How does a small protein hold on to a surface where oily and aromatic side chains lie among charged ones? It must cover the first kind without stranding the second away from water. Our target is an F-box associated domain-containing protein from Caenorhabditis nigoni, and our minibinder has 67 residues. Every structure and binding outcome here is a computer prediction, not a measurement.

The target: MISPRESPVDFRVWAPLKKTNFDCSDVNKFIQYWSDCDEDMIEAVWITLKEGTQIDEQQLVKNLIVISDLENGQHEWDWIFMKPRNMGNRKFVVGQLEFRKNEIIFSANDPSKGDFSNEYSILELVHQKRDCEEKIRKMEKGFRGLRDAEKKKLQLELKELERKLTDLNRVYEIRNVET

The starting binder: DSEEQEFLRGLMKFFMQLMKAVADFIKELDDDDDDDSEEVKEAGEELLALAFIAFLEALEEYRKAQQ

The predicted pose of the binder on its target:
């Protein structure tokens, strides 16, 4: 017996939410939960917003670190990718937003199977860079005296991360939408 | 209130698990190629949407309880 679904642990689900008054804020709340969840969840949700609704990308990715495809606006579907804050015991760690008109798909992908592994590598560097920047910022605020050697080490690390990102990322805009 | 927060976390997990179970059931109906299952499939999709709505409501209450 040959099944089209060969994975024995296929937790993924398509949730077609067609009759909703959901908005971009509701989708953002779901993504925030996904980002903080310590286990793999449903594979994808497909949400159709109220007819005539224009998708507000900034609301959609509020308080998330994301990479946006530079070709967004030139294709039928726009793409945005993100990494969860809580890596936990999970394999599906590349979050993908696809959207057009009033339709949004959020999906989680496993980069170890080749799906969006380049985007995952870029996201890892983006998060490492942010962590390094936070450490430098705390050293500049939190000491009565500065550790010049430790700060210089972090500044060299930051410069190397920026170089790696420049080499690896030709197609994505890095965004950190905070309010 | 930590008791309310723990209850709401459990509720969110329950609805997410319910969504997984319903989605798996719907996929099994598609694999069966049984035309009589179409009304059952449609009802399952409605339950899936209701579970997601309930999940979002629990999440909103959870965020309020943290403040």
């Amino acid at each position: 017996m040959i099944s089209p679904r060969e994975s024995p642990v296929d937790f993924r689900v398509w949730a077609p939410l067609k009759k909703t008054n959901f908005d971009c804020s509701d989708v953002n709340k779901f993504i925030q939960y996904w980002s903080d969840c310590d286990e793999d969840m449903i594979e994808a949700v497909w949400i159709t917003l109220k007819e005539g609704t224009q998708i507000d990308e900034q609301q959609l990715v509020k308080n998330l670190i994301v990479i946006s495809d530079l070709e967004n606006g030139q294709h039928e579907w726009d793409w945005i990718f993100m990494k969860p804050r809580n890596m936990g015991n999970r394999k599906f760690v590349v979050g993908q937003l696809e959207f057009r008109k009033n339709e949004i798909i959020f999906s989680a992908n496993d980069p170890s199977k080749g799906d969006f592994s380049n985007e995952y590598s870029i996201l890892e560097l983006v998060h490492q860079k942010r962590d390094c920047e936070e450490k430098i910022r705390k050293m500049e605020k939190g000491f009565r005296g500065l550790r010049d050697a430790e700060k210089k080490k972090l500044q060299l690390e930051l410069k190397e991360l920026e170089r790696k990102l420049t080499d690896l990322n030709r197609v994505y805009e890095i965004r950190n939408v905070e309010t | 209130d930590s008791e309310e927060q723990e209850f709401l976390r459990g509720l969110m997990k329950f609805f997410m698990q319910l969504m997984k179970a319903v989605a798996d059931f719907i996929k099994e109906l598609d694999d069966d190629d049984d035309d009589d299952s179409e009304e059952v499939k449609e009802a399952g999709e409605e339950l899936l949407a209701l579970a997601f709505i309930a999940f979002l409501e629990a999440l909103e209450e959870y965020r309020k309880a943290q403040q």

Each candidate is made from the best design so far and compared with it.

## Arginine at 60

Binder Glu60, on helix 2, forms a salt bridge with target Lys29. With p.Glu60Arg, is predicted binding tightened or loosened?

Loosened, by the look of it. The model cannot place this candidate reliably, but trading an attraction for two neighbouring positive charges is a likely cause.

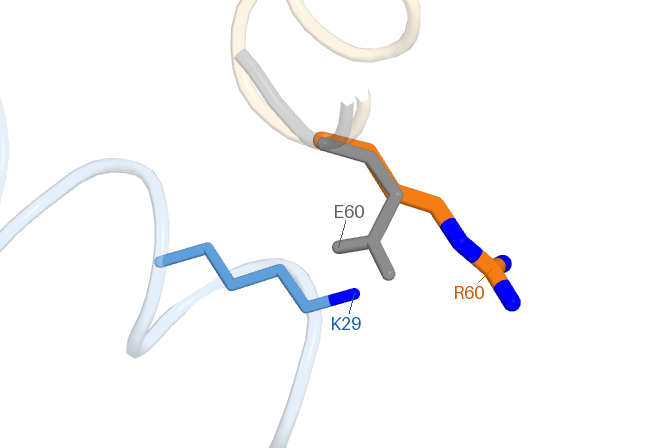
The replacement p.Glu60Arg beside target Lys29, overlaid on the earlier pose, with the old side chain gray, the new one orange and target residues blue. The close-ups each come from a single predicted structure, whose polar contacts are dashed; a bond that most other predictions lack is treated as absent in the text.

## Arginine at 56

One turn earlier, binder Leu56 rests against target Asp26. Is predicted binding diminished in the p.Leu56Arg variant?

Yes, diminished, and the pose is uncertain. Pairing with the aspartate sounds attractive, but target Phe22 and Phe30 are also nearby, and a charge probably suits them poorly.

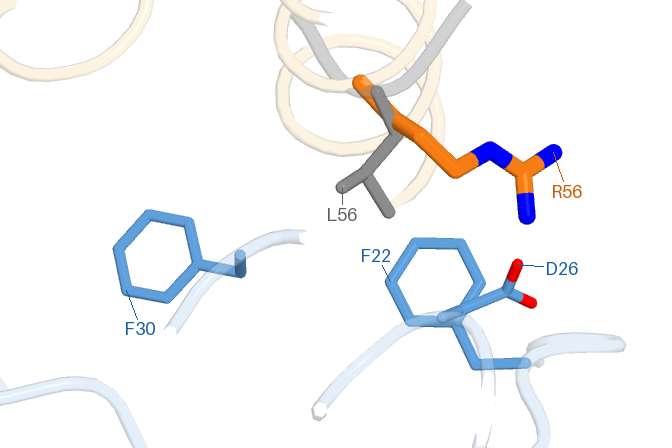
The replacement p.Leu56Arg with target Phe22, Asp26 and Phe30.

## Tryptophan at 52

Binder Phe52, on helix 2, nestles among target Leu17, Phe22, Phe30 and Ile47. Is the p.Phe52Trp variant predicted to be a poorer binder than the best design so far?

No, a roughly equivalent one, though without a dependable pose. This hydrophobic cluster may tolerate a larger aromatic ring, but we keep phenylalanine.

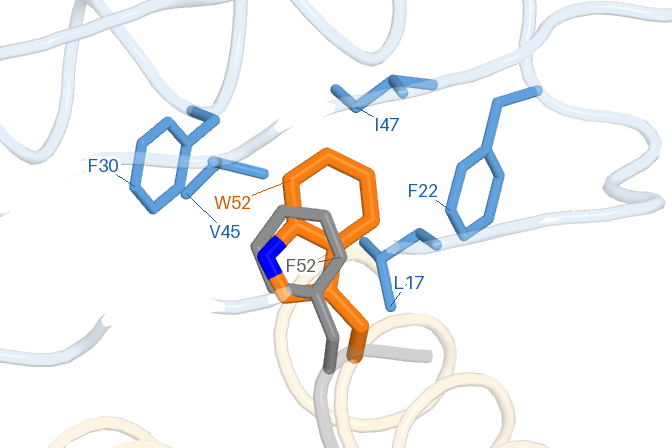
The replacement p.Phe52Trp among target Leu17, Phe22, Phe30, Val45 and Ile47.

## Polar groups at 16, 52 and 60

Binder Met16, on helix 1, touches target Phe30, Met41 and Ile42, while Phe52 and Glu60 hold the contacts we have met. Do p.Met16Asn, p.Phe52Tyr and p.Glu60Gln together strengthen or weaken the modelled complex?

They weaken it, leaving the binder's placement in doubt. Polar groups in two oily patches and the loss of a charge pair could each contribute.

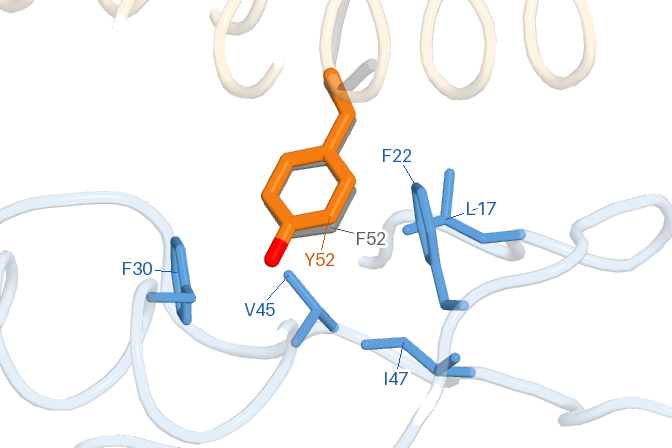
The replacement p.Phe52Tyr, overlaid on the earlier pose, among target Leu17, Phe22, Phe30 and Ile47.

## Two glycines and a histidine

In the binder, Asp24 on helix 1 has no lasting partner; on helix 2, Ala49 grazes target Leu17 and Phe55 lies against target Phe30 and Tyr33. With p.Asp24Gly, p.Ala49Gly and p.Phe55His, is predicted binding tightened or loosened?

Loosened, it seems, with no trustworthy pose. Histidine is more polar than phenylalanine and glycines can destabilize helices, but we cannot separate these effects.

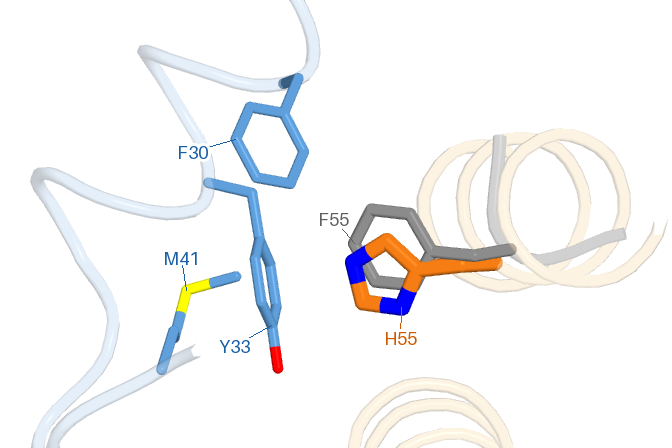
The replacement p.Phe55His beside target Phe30, Tyr33 and Met41.

## Valine at 49

Binder Ala49 offers only a methyl group at the edge of target Leu17. Is predicted binding diminished in the p.Ala49Val variant?

No; it is greatly enhanced. Val49 meets target Leu17, Thr20 and Phe22, and binder Met19 now reaches Leu17 too. The branched side chain probably fills space that alanine left empty. This candidate becomes the best design so far.

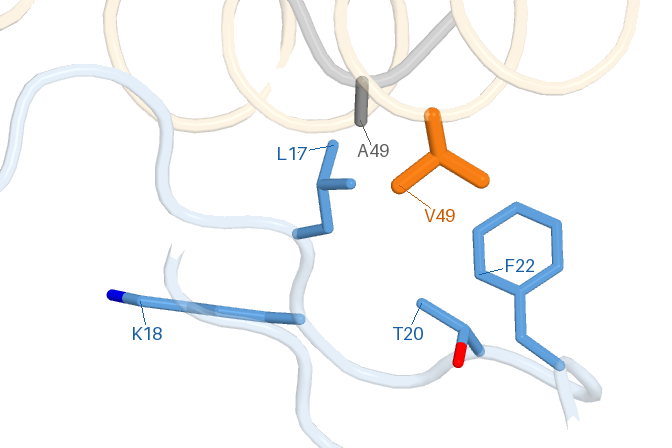
The replacement p.Ala49Val with target Leu17, Lys18, Thr20 and Phe22.

## Positions 20, 48 and 52

Binder Lys20, on helix 1, leans on target Ile42; Leu48, on helix 2, covers target Ala15 and Pro16; and Phe52 sits in its cluster. Is a variant with p.Lys20Met, p.Leu48Val and p.Phe52Met predicted to be a poorer binder?

Yes, a far poorer one, with no settled pose. All the new residues are hydrophobic, so oiliness alone seems insufficient. The shorter reach at 48 or the missing ring at 52 may matter.

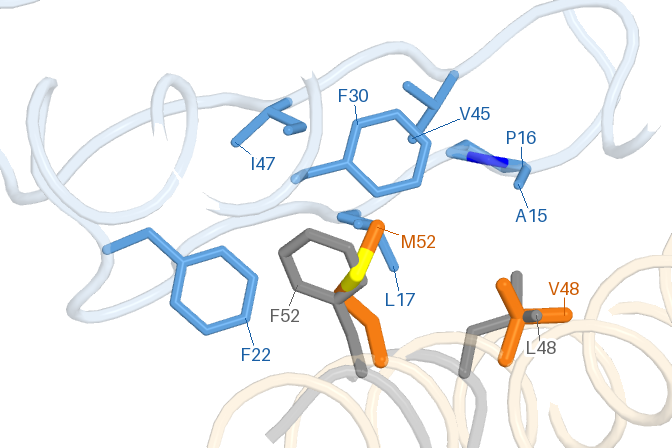
The replacements p.Phe52Met and p.Leu48Val near target Ala15, Pro16, Leu17, Phe22 and Phe30.

## Proline at 59

Binder Leu59, on helix 2, lies across target Lys29 and Tyr33. Does p.Leu59Pro strengthen or weaken the modelled complex?

It weakens it. Pro59 keeps no stable contact, and binder Met19 loses target Leu17, although Met16 picks up target Ile42. Proline lacks leucine's reach and cannot donate a backbone hydrogen bond, so both packing and helix probably suffer.

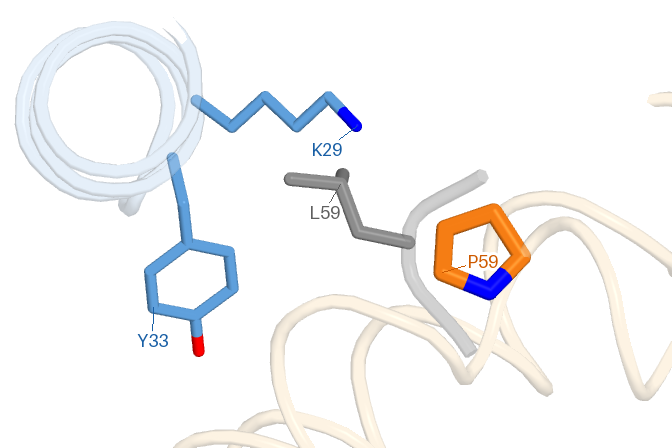
The replacement p.Leu59Pro beside target Lys29 and Tyr33.

## Around target Tyr33

Binder Met12, on helix 1, shares target Tyr33 with Leu59, while binder Arg63 brushes target Lys29 and Gln32. With p.Met12Arg, p.Leu59Ile and p.Arg63Ala, is predicted binding tightened or loosened?

Loosened, by the look of it. Arg12 and Ile59 both touch Tyr33, but Ile59 misses Lys29 and Ala63 has no regular partner. Binder Leu56 gains target Phe30, while Met16 loses Phe30, Met19 loses Leu17 and Phe52 loses Ile47. Such scattered changes suggest a shifted fit that we cannot pin on one replacement.

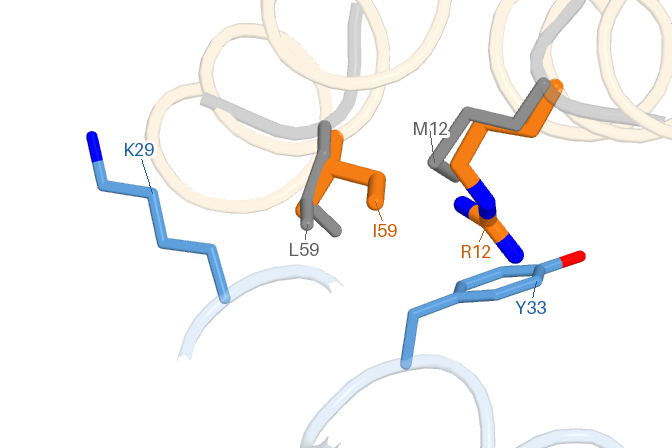
The replacements p.Leu59Ile and p.Met12Arg with target Lys29 and Tyr33.

## Leucine at 60

In the best design so far, binder Glu60 only skims target Lys29. Is predicted binding diminished in the p.Glu60Leu variant?

Yes, sharply, and the pose becomes unreliable. So faint a contact does not explain so large a loss, though a negative charge may help near the lysine even without close pairing.

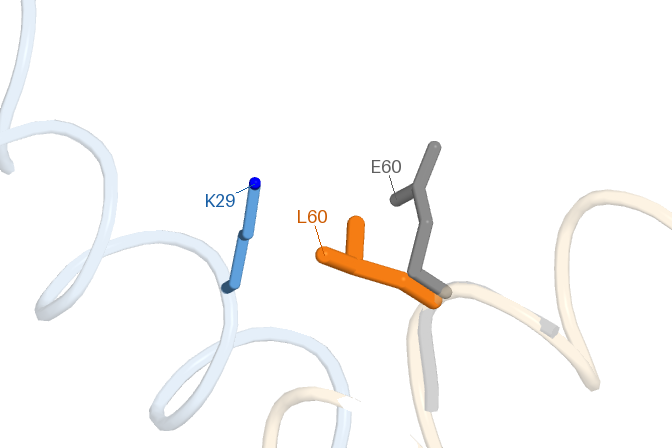
The replacement p.Glu60Leu beside target Lys29, overlaid on the earlier pose.

## Methionine at 48

Binder Leu48 covers Ala15 and Pro16 on a target strand. Is the p.Leu48Met variant predicted to be a poorer binder than the best design so far?

No, a roughly equivalent one. Met48 keeps Pro16 but lets go of Ala15, suggesting that another long hydrophobic side chain can serve here. Leucine stays.

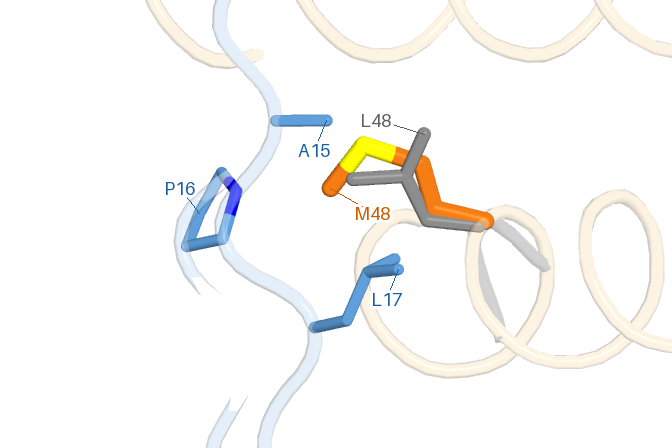
The replacement p.Leu48Met near target Ala15, Pro16 and Leu17, with the old binder overlaid on the new pose.

## Glycine at 53

Binder Ile53, on helix 2, presses against target Phe22. Does p.Ile53Gly strengthen or weaken the modelled complex?

It strengthens it, although Gly53 hardly reaches Phe22. The contacts do not explain the gain; perhaps less bulk eases crowding around a ring that binder Val49 and Phe52 also touch. The best design so far now carries Val49 and Gly53.

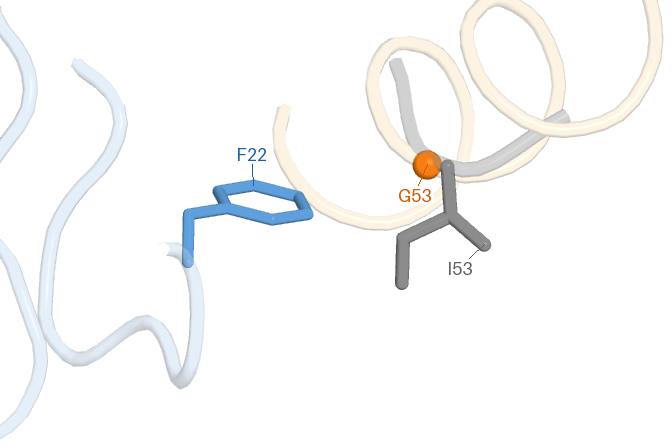
The replacement p.Ile53Gly beside target Phe22.

## Positions 19, 23 and 52

On binder helix 1, Met19 now lightly touches target Trp14, Ala15 and Leu17, and Ala23 sits against Trp14 and Ala15. Binder Phe52 holds its usual cluster. With p.Met19Ile, p.Ala23Tyr and p.Phe52Leu, is predicted binding tightened or loosened?

Much loosened, it appears. Ile19 merely grazes target Ile42, Tyr23 keeps alanine's partners, and Leu52 falls short of target Ile47. Binder Leu56 gains target Phe30, but Met12 loses Tyr33, Glu45 loses Lys18 and Leu48 loses Pro16. Added bulk at 23 and reduced bulk at 52 may together unsettle the fit.

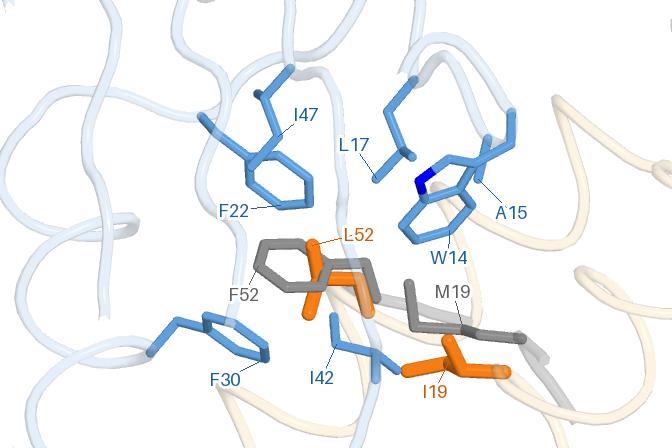
The replacements p.Phe52Leu and p.Met19Ile near target Trp14, Leu17, Phe22, Phe30, Ile42 and Ile47.

## Branching along helix 2

Binder Phe52 and Phe55 flank target Phe30, and Leu56 now touches target Phe22 and Asp26. Is predicted binding diminished by p.Phe52Ile, p.Phe55Ile and p.Leu56Val together?

Yes, severely, and no convincing pose emerges. All three side chains shrink and now branch next to the backbone, probably leaving the target's aromatic rings poorly covered.

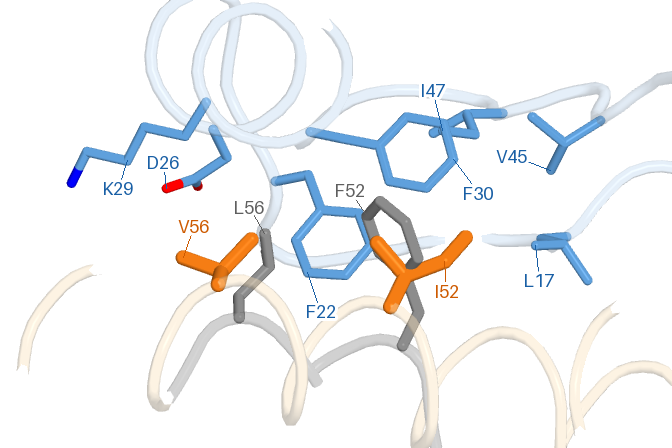
The replacements p.Phe52Ile and p.Leu56Val near target Leu17, Phe22, Asp26, Phe30 and Ile47.

## Positions 24, 59 and 60

Binder Asp24 still lacks a steady partner, Leu59 spans target Lys29 and Tyr33, and Glu60 skims Lys29. Is a variant with p.Asp24Ile, p.Leu59Ile and p.Glu60Asp predicted to be a poorer binder?

No, a better one. Ile24 reaches target Val13, Ile59 keeps both of leucine's partners, and Asp60 forms a salt bridge with Lys29. Binder Met16 also gains target Ile42, and Leu56 gains Lys29. The new hydrophobic contact and the charge pair are plausible contributors, but neither is tested alone, and Ile59 also appeared in a poorer candidate. All three replacements are kept.

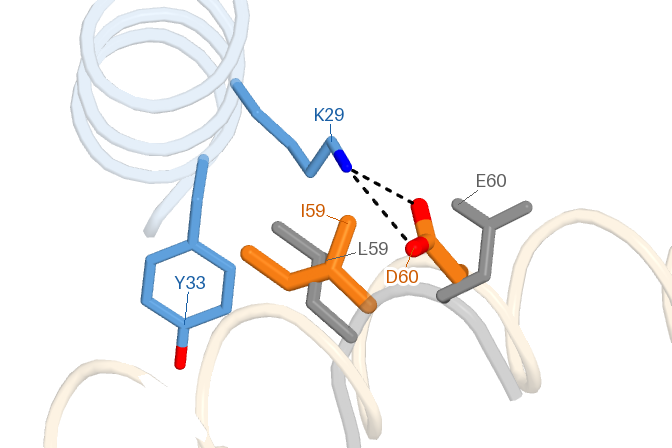
The replacements p.Leu59Ile and p.Glu60Asp with target Lys29 and Tyr33.

## What the target wants

The best design overall carries p.Asp24Ile, p.Ala49Val, p.Ile53Gly, p.Leu59Ile and p.Glu60Asp. It is predicted to bind far better than the starting design, with a confidently modelled interface.

Its sequence: DSEEQEFLRGLMKFFMQLMKAVAIFIKELDDDDDDDSEEVKEAGEELLVLAFGAFLEAIDEYRKAQQ

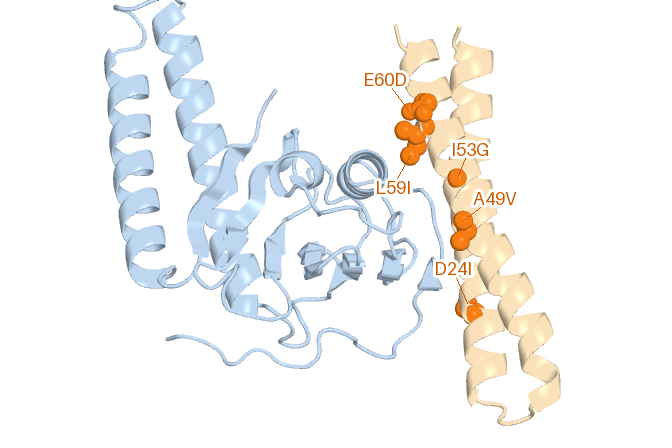
The final complex, with the target pale blue, the binder pale orange and side chains that differ from the start as orange spheres.

The predictions favor a well-fitted hydrophobic core on binder helix 2. It has an aromatic ring at 52 among target Leu17, Phe22, Phe30 and Ile47, valine beside it at 49, and glycine rather than isoleucine at 53. Leucine or methionine serves at 48, while Phe55, Leu56 and Ile59 cover the target helix from Asp26 to Tyr33.

Binder helix 1 adds nonpolar contacts: Met12 on target Tyr33, Met16 on Phe30, Met41 and Ile42, and Ala23 and Ile24 on Ala15 and Val13. Around this core, the predictions favor an acid at 60 facing target Lys29. Binder Lys13 and Glu45 also pair with target Glu39 and Lys18, although binder Lys41 leaves a like charge near Lys18.

The predictions argue against arginine at 56, proline at 59, and arginine or leucine at 60. They also disfavor smaller or more polar residues at 16, 52 and 55, though that evidence comes only from combined replacements.